A binder for the cupin domain-containing protein from Alphaproteobacteria has to cover a surface of mixed chemistry. Hydrophobic side chains on its strands lie beside loops rich in glycine and proline, where exposed backbone needs hydrogen-bond partners, and charged groups are scattered around them. The problem is to bury the greasy parts without stranding the polar ones. Every structure and every effect on binding described here is computed, and none is measured.

Target sequence: MKTLLPLACAATLSTGAAQAADVVSHGSTEAVMASQETFTGAVIYEPLLPANELNGHNTGMVTFPPGARTAWHSHPRGQTLIVTSGHGWIQERDGDRIEIRTGDTVWCPPNVEHWHGATDSSLMSHIALTYFEGDTNVTWGELVSDDEYALTK

Starting binder, a 65-residue minibinder: MRERRELTFSDPEFIRDNIDFLRYLLSTNPKAFEELMERQQEYFTKRGKKSAADFFERVERALLA

A model of the two together, with the target as the first chain:
Amino acid sequence: MKTLLPLACAATLSTGAAQAADVVSHGSTEAVMASQETFTGAVIYEPLLPANELNGHNTGMVTFPPGARTAWHSHPRGQTLIVTSGHGWIQERDGDRIEIRTGDTVWCPPNVEHWHGATDSSLMSHIALTYFEGDTNVTWGELVSDDEYALTK
Amino acid sequence: MRERRELTFSDPEFIRDNIDFLRYLLSTNPKAFEELMERQQEYFTKRGKKSAADFFERVERALLA
């Protein structure tokens, strides 16, 4: 009865970082519907790489069908978006609505409230790298109304 | 300048991007696909965008055939 050698599980430390790249294959994770409390429209989230002690961020693929978008929100350590398909919009509170397109890289700075999503006529997919401050990487505000979504300023 | 306000079958960029993703979703999570198609049709119907809603209904039928 003793000794449980739970430290044998710690041997996993030596197999992870030093021996091979960690590949999340396209289509290998479960796509889930995003919550309608924080997204408008039928937004699909696909988790990719989770956060770990070394990278400090998680990675997910988010797909917005036309008209779909996030609520207003902010990130305590910012967020990087890499647009992989289609056309979208991003807007900071009190700022102009800006179009983002396949191939664009977007930096959402810390604690600046914004929303992003698809345009009203195109799907948009992006990778999101979202950085943690402690256990928190996002603060959600209110949904973006149809009137706010349609305004260019 | 002109803005686009409705989905059309003749917009090849829209058709390609949506169809490719919808096929992908159907093959990887059929339950999420069906829920997305239902919610997207409802989204456009509630906003009086019947031609957009009909587009998603027709695509759903074609992909499930």

At the start, the binder's first helix sets Phe21 against target Ile44, Thr63 and Leu123, with Leu25 also on Ile44 and Tyr24 hydrogen bonded to target Glu46. The second helix runs along the target loop around Pro66. Each candidate is compared with the baseline, the best design up to that point, and swapped positions always belong to the binder.

Against the baseline, Arg5 to Leu, Leu36 to Ile and Gln40 to Lys are predicted to leave a far poorer binder. Arg5 has no lasting contact to lose, but in the second helix Leu36 rests on target Ala42 and Ile44, and Gln40 lies against target Pro65 while hydrogen bonding to the Pro66 backbone. Branching near the helix backbone or a new charge could upset this fit, though the candidate cannot be placed reliably enough to tell.

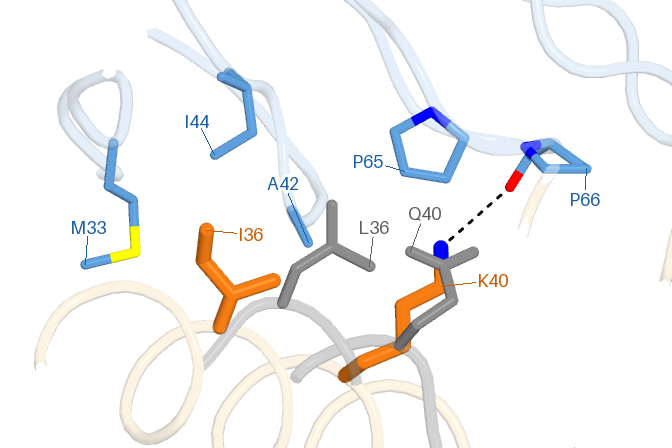
Leu36 to Ile and Gln40 to Lys near target Ala42, Ile44, Pro65 and Pro66, with old side chains gray, new ones orange and target residues blue. These views use one predicted model apiece and draw its polar contacts as dashes; the text follows the consensus of the predictions, so the two can differ.

For Arg4 to Leu, Tyr43 to Leu and Arg47 to Thr, the computed outcome is strongly negative for binding. In the baseline, Tyr43 hydrogen bonds to the target's Gly67 backbone and Arg69, and Arg47 forms a salt bridge with target Asp146, while Arg4 is free. Leucine has no hydroxyl and threonine no charge, so losing these polar links is a plausible cause. No dependable bound structure emerges.

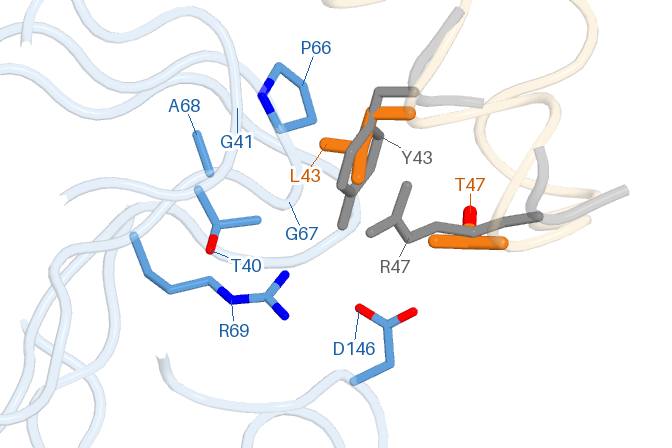
Tyr43 to Leu and Arg47 to Thr near target Gly67, Arg69 and Asp146.

Swapping Thr28 to Lys and Val59 to Ala increases the binder's predicted affinity. At the end of the first helix, Thr28 only grazes target Gly27, whereas lysine hydrogen bonds to the backbone of target Gly27 and Thr29 and lies along Glu30. A long side chain tipped with an amine suits exposed carbonyls, although binder Tyr24 gives up its own bond to Gly27 and its contact with target His26. Position 59 stays off the target, so the lysine is the likelier contributor. Both swaps enter the baseline.

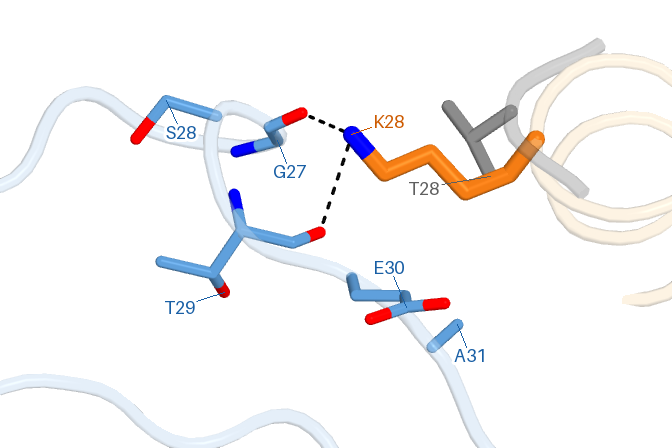
Thr28 to Lys beside the target loop from Gly27 to Ala31.

When Glu13 to Tyr and Arg47 to Pro are modeled, the complex is greatly destabilized and its arrangement becomes uncertain. Glu13, in the first helix, has only a faint contact with target His87. Proline at 47 cannot keep the salt bridge to target Asp146 and, lacking a backbone NH, may also distort the second helix.

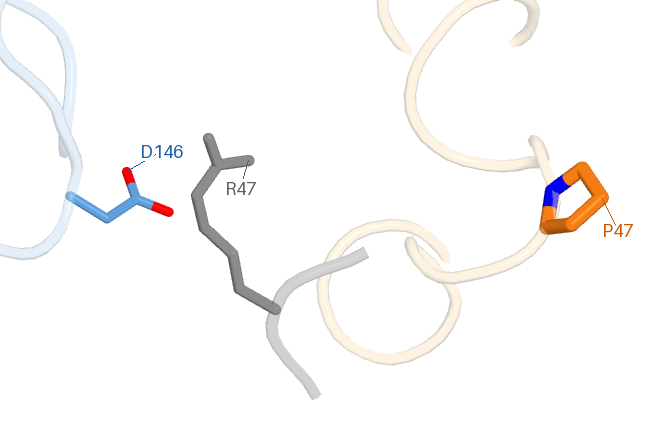
Arg47 to Pro near target Asp146, with the variant laid onto the earlier design's pose.

The Glu35 to Ala and Gln40 to Leu variant loses much of its predicted affinity, and no trustworthy pose is found. Glu35 leans on target Met33, which alanine may be too short to reach. Leucine is close to glutamine in size, but its side chain cannot hydrogen bond to the backbone of target Pro66.

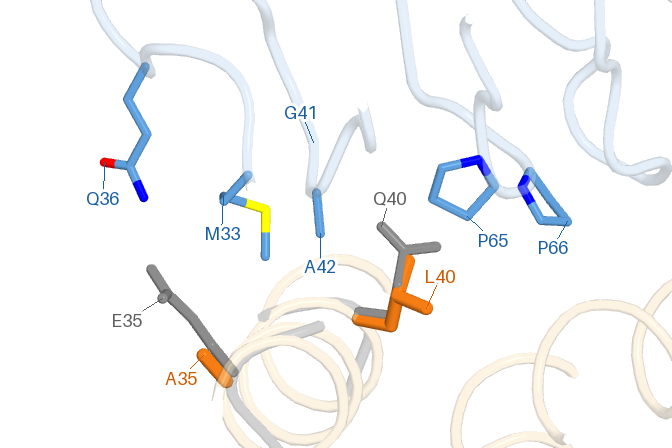
Glu35 to Ala and Gln40 to Leu near target Met33, Pro65 and Pro66, with the variant laid onto the earlier design's pose.

Against the baseline, Asn29 to Ser and Glu35 to Lys are predicted to leave binding about the same. The shorter serine, in the loop after the first helix, drops the hydrogen bond to the backbone of target Ala31. Lysine meets target Met33 as glutamate does, which suggests that this contact uses the side chain's carbon stem and depends little on charge. Neither swap is kept.

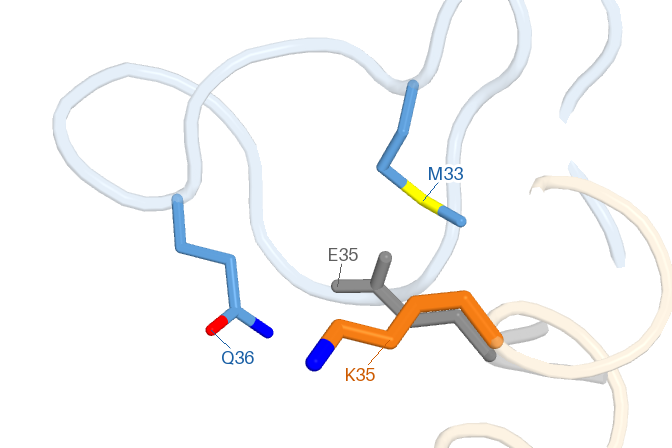
Glu35 to Lys near target Met33 and Gln36.

For Asp17 to Ile and Leu36 to Met, the computed outcome is essentially flat. Isoleucine turns a glancing approach from the first helix into firm contact with target Gly86 and Leu123. Methionine keeps leucine's contacts with target Ala42 and Ile44 and reaches Pro65 as well. The added hydrophobic contact brings no evident gain, and the baseline stands.

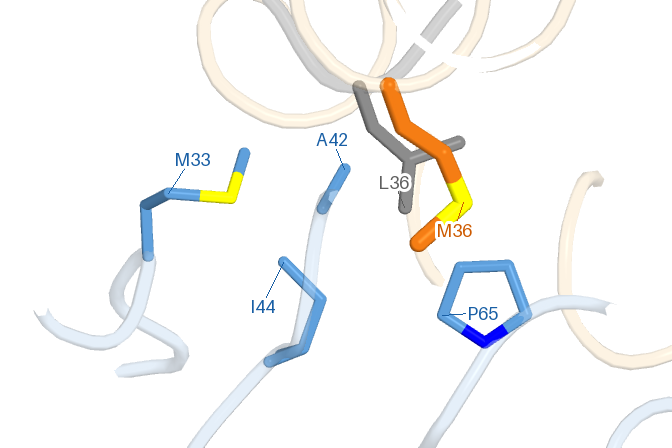
Leu36 to Met among target Met33, Ala42, Ile44 and Pro65.

Swapping Leu7 to Met and Gln40 to Phe sharply decreases predicted affinity, leaving no credible bound arrangement. Leu7 sits against target Ser121, and methionine is a fairly mild replacement. Phenylalanine puts a bulky ring where an amide meets the backbone of target Pro66. Lysine, leucine and phenylalanine at 40 all accompany large predicted losses, which points to a need for glutamine's shape and hydrogen bonding, although none is tested alone.

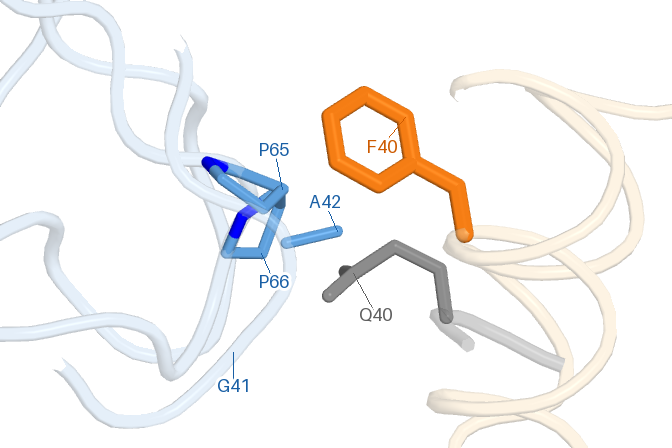
Gln40 to Phe near target Ala42, Pro65 and Pro66.

When Arg39 to Met and Phe56 to Tyr are modeled, the complex is stabilized. Arg39 in the second helix touches target Gln36 and Ala42, and methionine keeps these while adding Met33 and Gly41. An uncharged, flexible chain plausibly suits this largely nonpolar patch. In the third helix, Tyr56 only skims target Pro66, where phenylalanine sits firmly, and the binder's Glu35 and Arg47 loosen against target Met33 and Asp146. The contacts favor methionine as the explanation without proving it, and both swaps are carried forward.

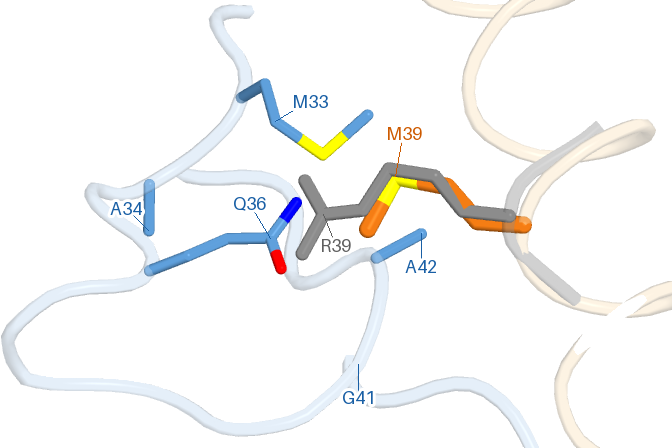
Arg39 to Met among target Met33, Gln36, Gly41 and Ala42.

The Arg4 to Glu and Ala32 to Leu variant roughly keeps its predicted affinity. In the N-terminal tail, Arg4 merely brushes target Glu99, while glutamate lies against target Trp89 and forms a salt bridge with Arg97. Leucine, in the second helix, extends alanine's slight contact to cover target Ala31, Val32, Met33 and Ile44. However, binder Asn29 loses its bond to target Ala31 and Met39 leaves target Gly41, so gains and losses may cancel. The baseline is unchanged.

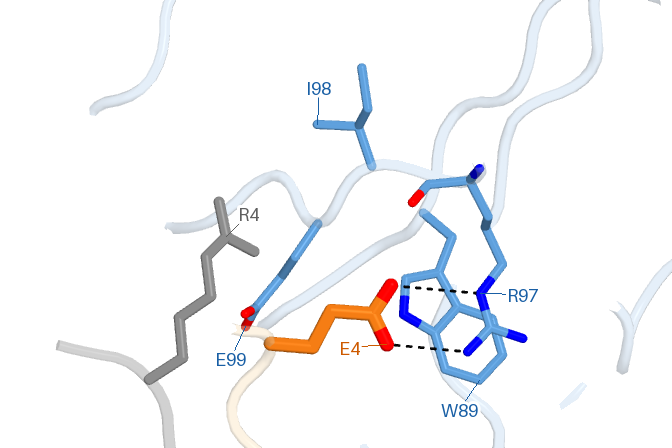
Arg4 to Glu near target Trp89, Arg97 and Glu99, with the old binder laid onto the new pose.

Against the baseline, Arg2 to Gln and Glu35 to Gln are predicted to leave much the same binder. Arg2 forms a salt bridge with target Asp104 but also sits near the like charge of target Arg101. Glutamine gives up attraction and repulsion together, perhaps an even trade. Position 35 stays at the edge of target Met33, and neither swap is adopted.

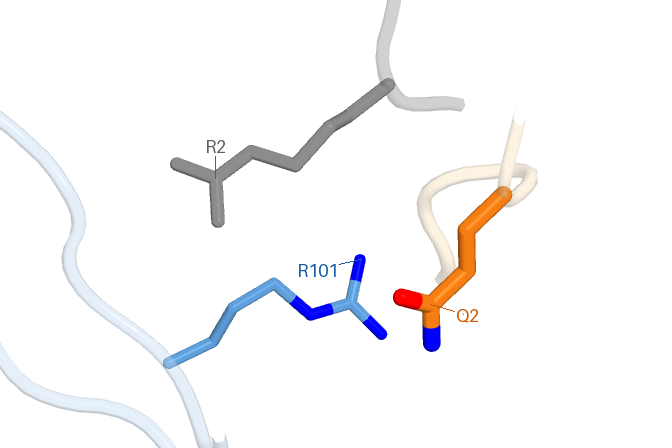
Arg2 to Gln near target Arg101, with the old binder laid onto the new pose.

For Arg4 to Glu, Ala32 to Leu and Lys49 to Arg, the computed outcome is about flat. Leu32 again covers target Ala31 through Met33 and Ile44, and again the binder's Asn29 and Met39 lose contacts. This time Glu4 finds no stable partner, so its pairing with target Arg97 is not assured. Arg49, in the loop after the second helix, just reaches target Asp120, where lysine has no lasting contact. The baseline stays.

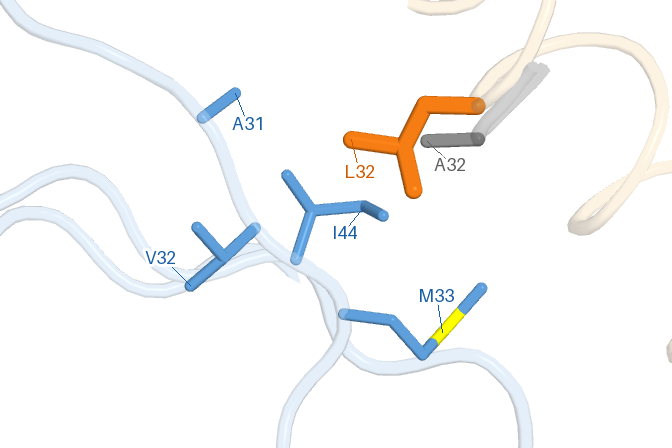
Ala32 to Leu against target Ala31, Val32, Met33 and Ile44.

Swapping Glu3 to Met, Phe9 to Thr and Leu25 to Phe decreases predicted affinity. Position 3 is free either way. Phe9 lies against target Pro66 and Ser121, and the small, polar threonine reaches neither. Phe25 retains target Ile44 and adds Ala31, while binder Arg2 loses its salt bridge to target Asp104. The missing ring at 9 is a reasonable suspect, though crowding at 25 cannot be excluded.

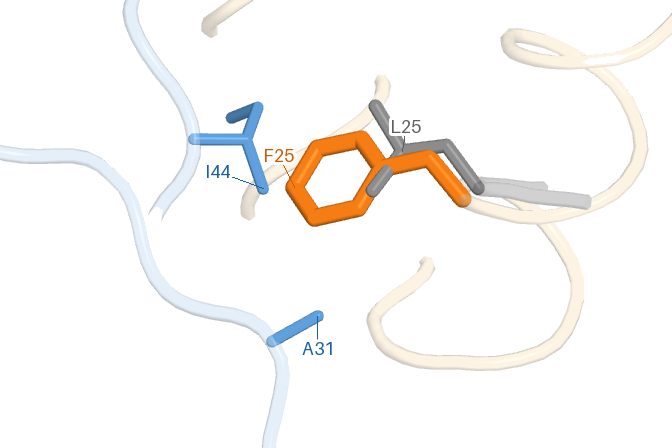
Leu25 to Phe near target Ala31 and Ile44.

When Phe14 to Gln and Tyr56 to Met are modeled, the complex is destabilized. In the first helix, Phe14 touches target His87, Ser121 and Ser122, and glutamine keeps only the serines. Methionine at 56 loses the light contact with target Pro65 and Pro66, and the binder's Arg2 again parts from target Asp104. A polar group at 14 or the loss of the ring at 56 could each be responsible.

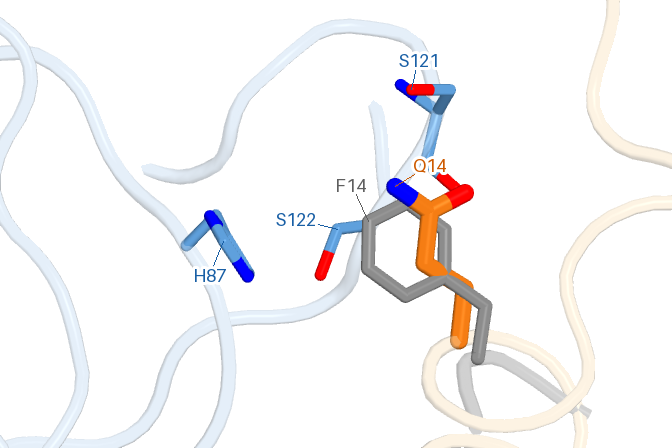
Phe14 to Gln near target His87, Ser121 and Ser122.

The Arg4 to Glu, Phe14 to Val and Lys49 to Arg variant gains predicted affinity. Glu4 hydrogen bonds to target Trp89 and pairs with Arg97, Arg49 forms a salt bridge with target Asp120, and the backbone of binder Arg5 bonds to target Glu99. Valine touches only target Ser122, so a ring against His87 is evidently not required at 14. Since Glu4 and Arg49 give no gain alongside Leu32, the smaller valine may let the tail settle, or Leu32 may have masked their benefit. All three swaps join the baseline.

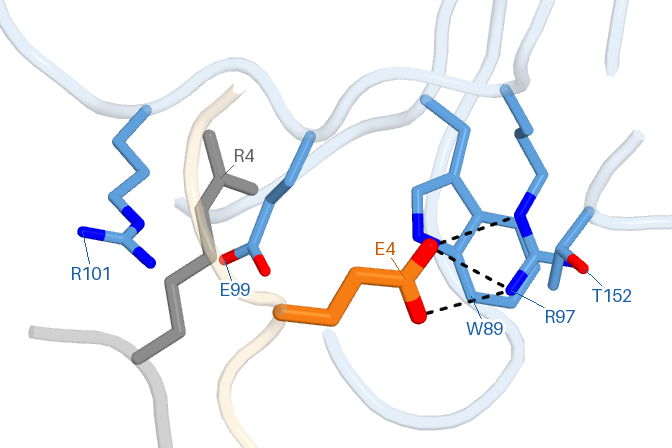
Arg4 to Glu near target Trp89, Arg97, Glu99 and Arg101, with the old binder laid onto the new pose.

Against the baseline, Glu34 to Asp and Glu35 to Arg are predicted to leave binding largely unchanged. Position 34 makes no lasting contact with either acid. Arginine rests more fully on target Met33 than glutamate does, but apparently to little benefit, and the swaps are set aside.

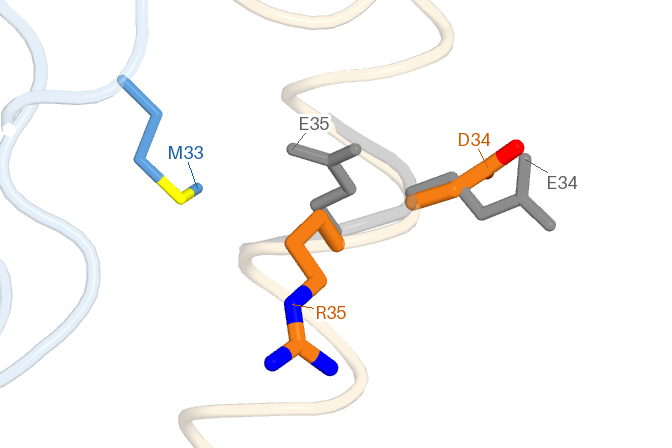
Glu34 to Asp and Glu35 to Arg near target Met33.

For Asp20 to Gly and Glu35 to Arg, the computed outcome is close to flat. Position 20 stays clear of the target, and glycine's usual cost to a helix does not show. Arg35 again meets target Met33, so the position appears to accept long side chains of either charge. The baseline is retained.

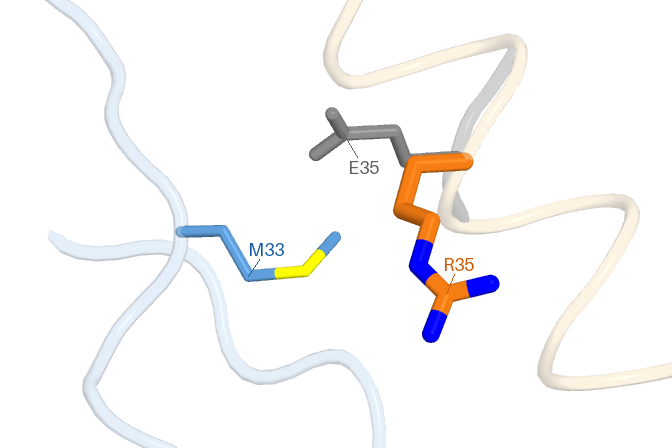
Glu35 to Arg beside target Met33.

Swapping Met1 to Leu and Asp11 to Ser does not appreciably alter predicted affinity. Leucine makes a lighter contact with target Asp96 than methionine, which seems to matter little at the tip of the chain, and loop position 11 remains unengaged. Neither swap is kept.

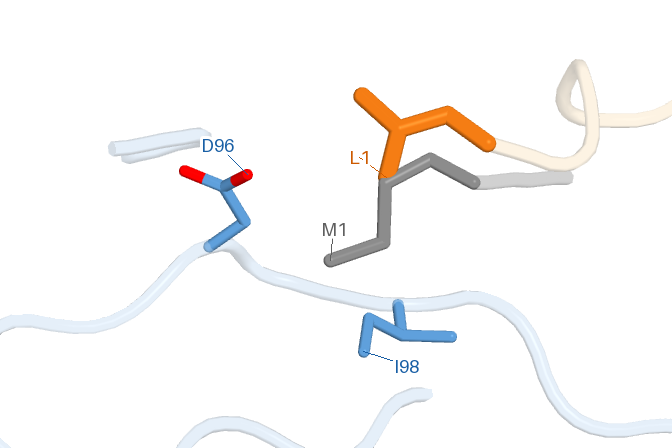
Met1 to Leu near target Asp96 and Ile98.

The best design overall carries Arg4 to Glu, Phe14 to Val, Thr28 to Lys, Arg39 to Met, Lys49 to Arg, Phe56 to Tyr and Val59 to Ala. It is predicted to bind far better than the starting design, with a confidently modeled interface.

Final sequence: MREERELTFSDPEVIRDNIDFLRYLLSKNPKAFEELMEMQQEYFTKRGRKSAADFYERAERALLA

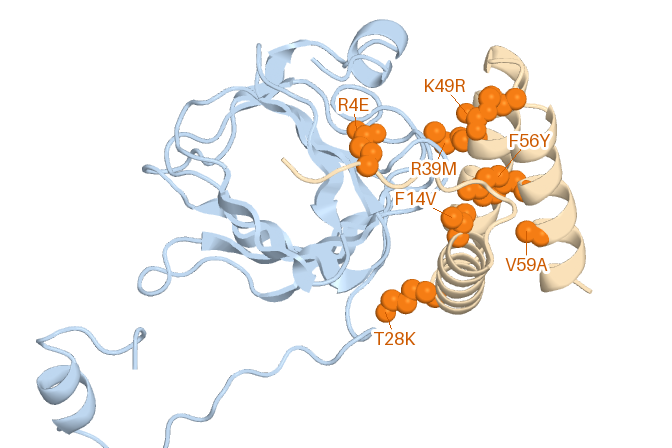
The whole final complex, with the target pale blue, the binder pale orange and side chains that differ from the start as orange spheres.

On this target, the predictions favor a hydrophobic center with well-placed polar groups around it. The binder's Phe21, Leu25 and Leu36 cover target Ile44, an uncharged Met39 fits the patch around target Met33 and Ala42, and Phe9 and Phe44 meet target Pro66. Along the second helix, they favor keeping Gln40 for the target's Pro66 backbone, Tyr43 for its Gly67 and Arg69, and Arg47 for its Asp146. At the edges, the favored design offers Lys28 to the target backbone at Gly27 and Thr29, Glu4 to target Trp89 and Arg97, and Arg49 to target Asp120, with a small nonpolar residue at 14.

The predictions weigh most heavily against candidates that replace Gln40, Tyr43 or Arg47, and more moderately against those with a small polar residue at 9 or glutamine at 14 paired with methionine at 56. Extra hydrophobic bulk at 17 or 32 brings no clear computed gain, and position 35 tolerates a range of long polar side chains. Because every candidate combines swaps, these preferences are firmer for the combinations than for any single residue.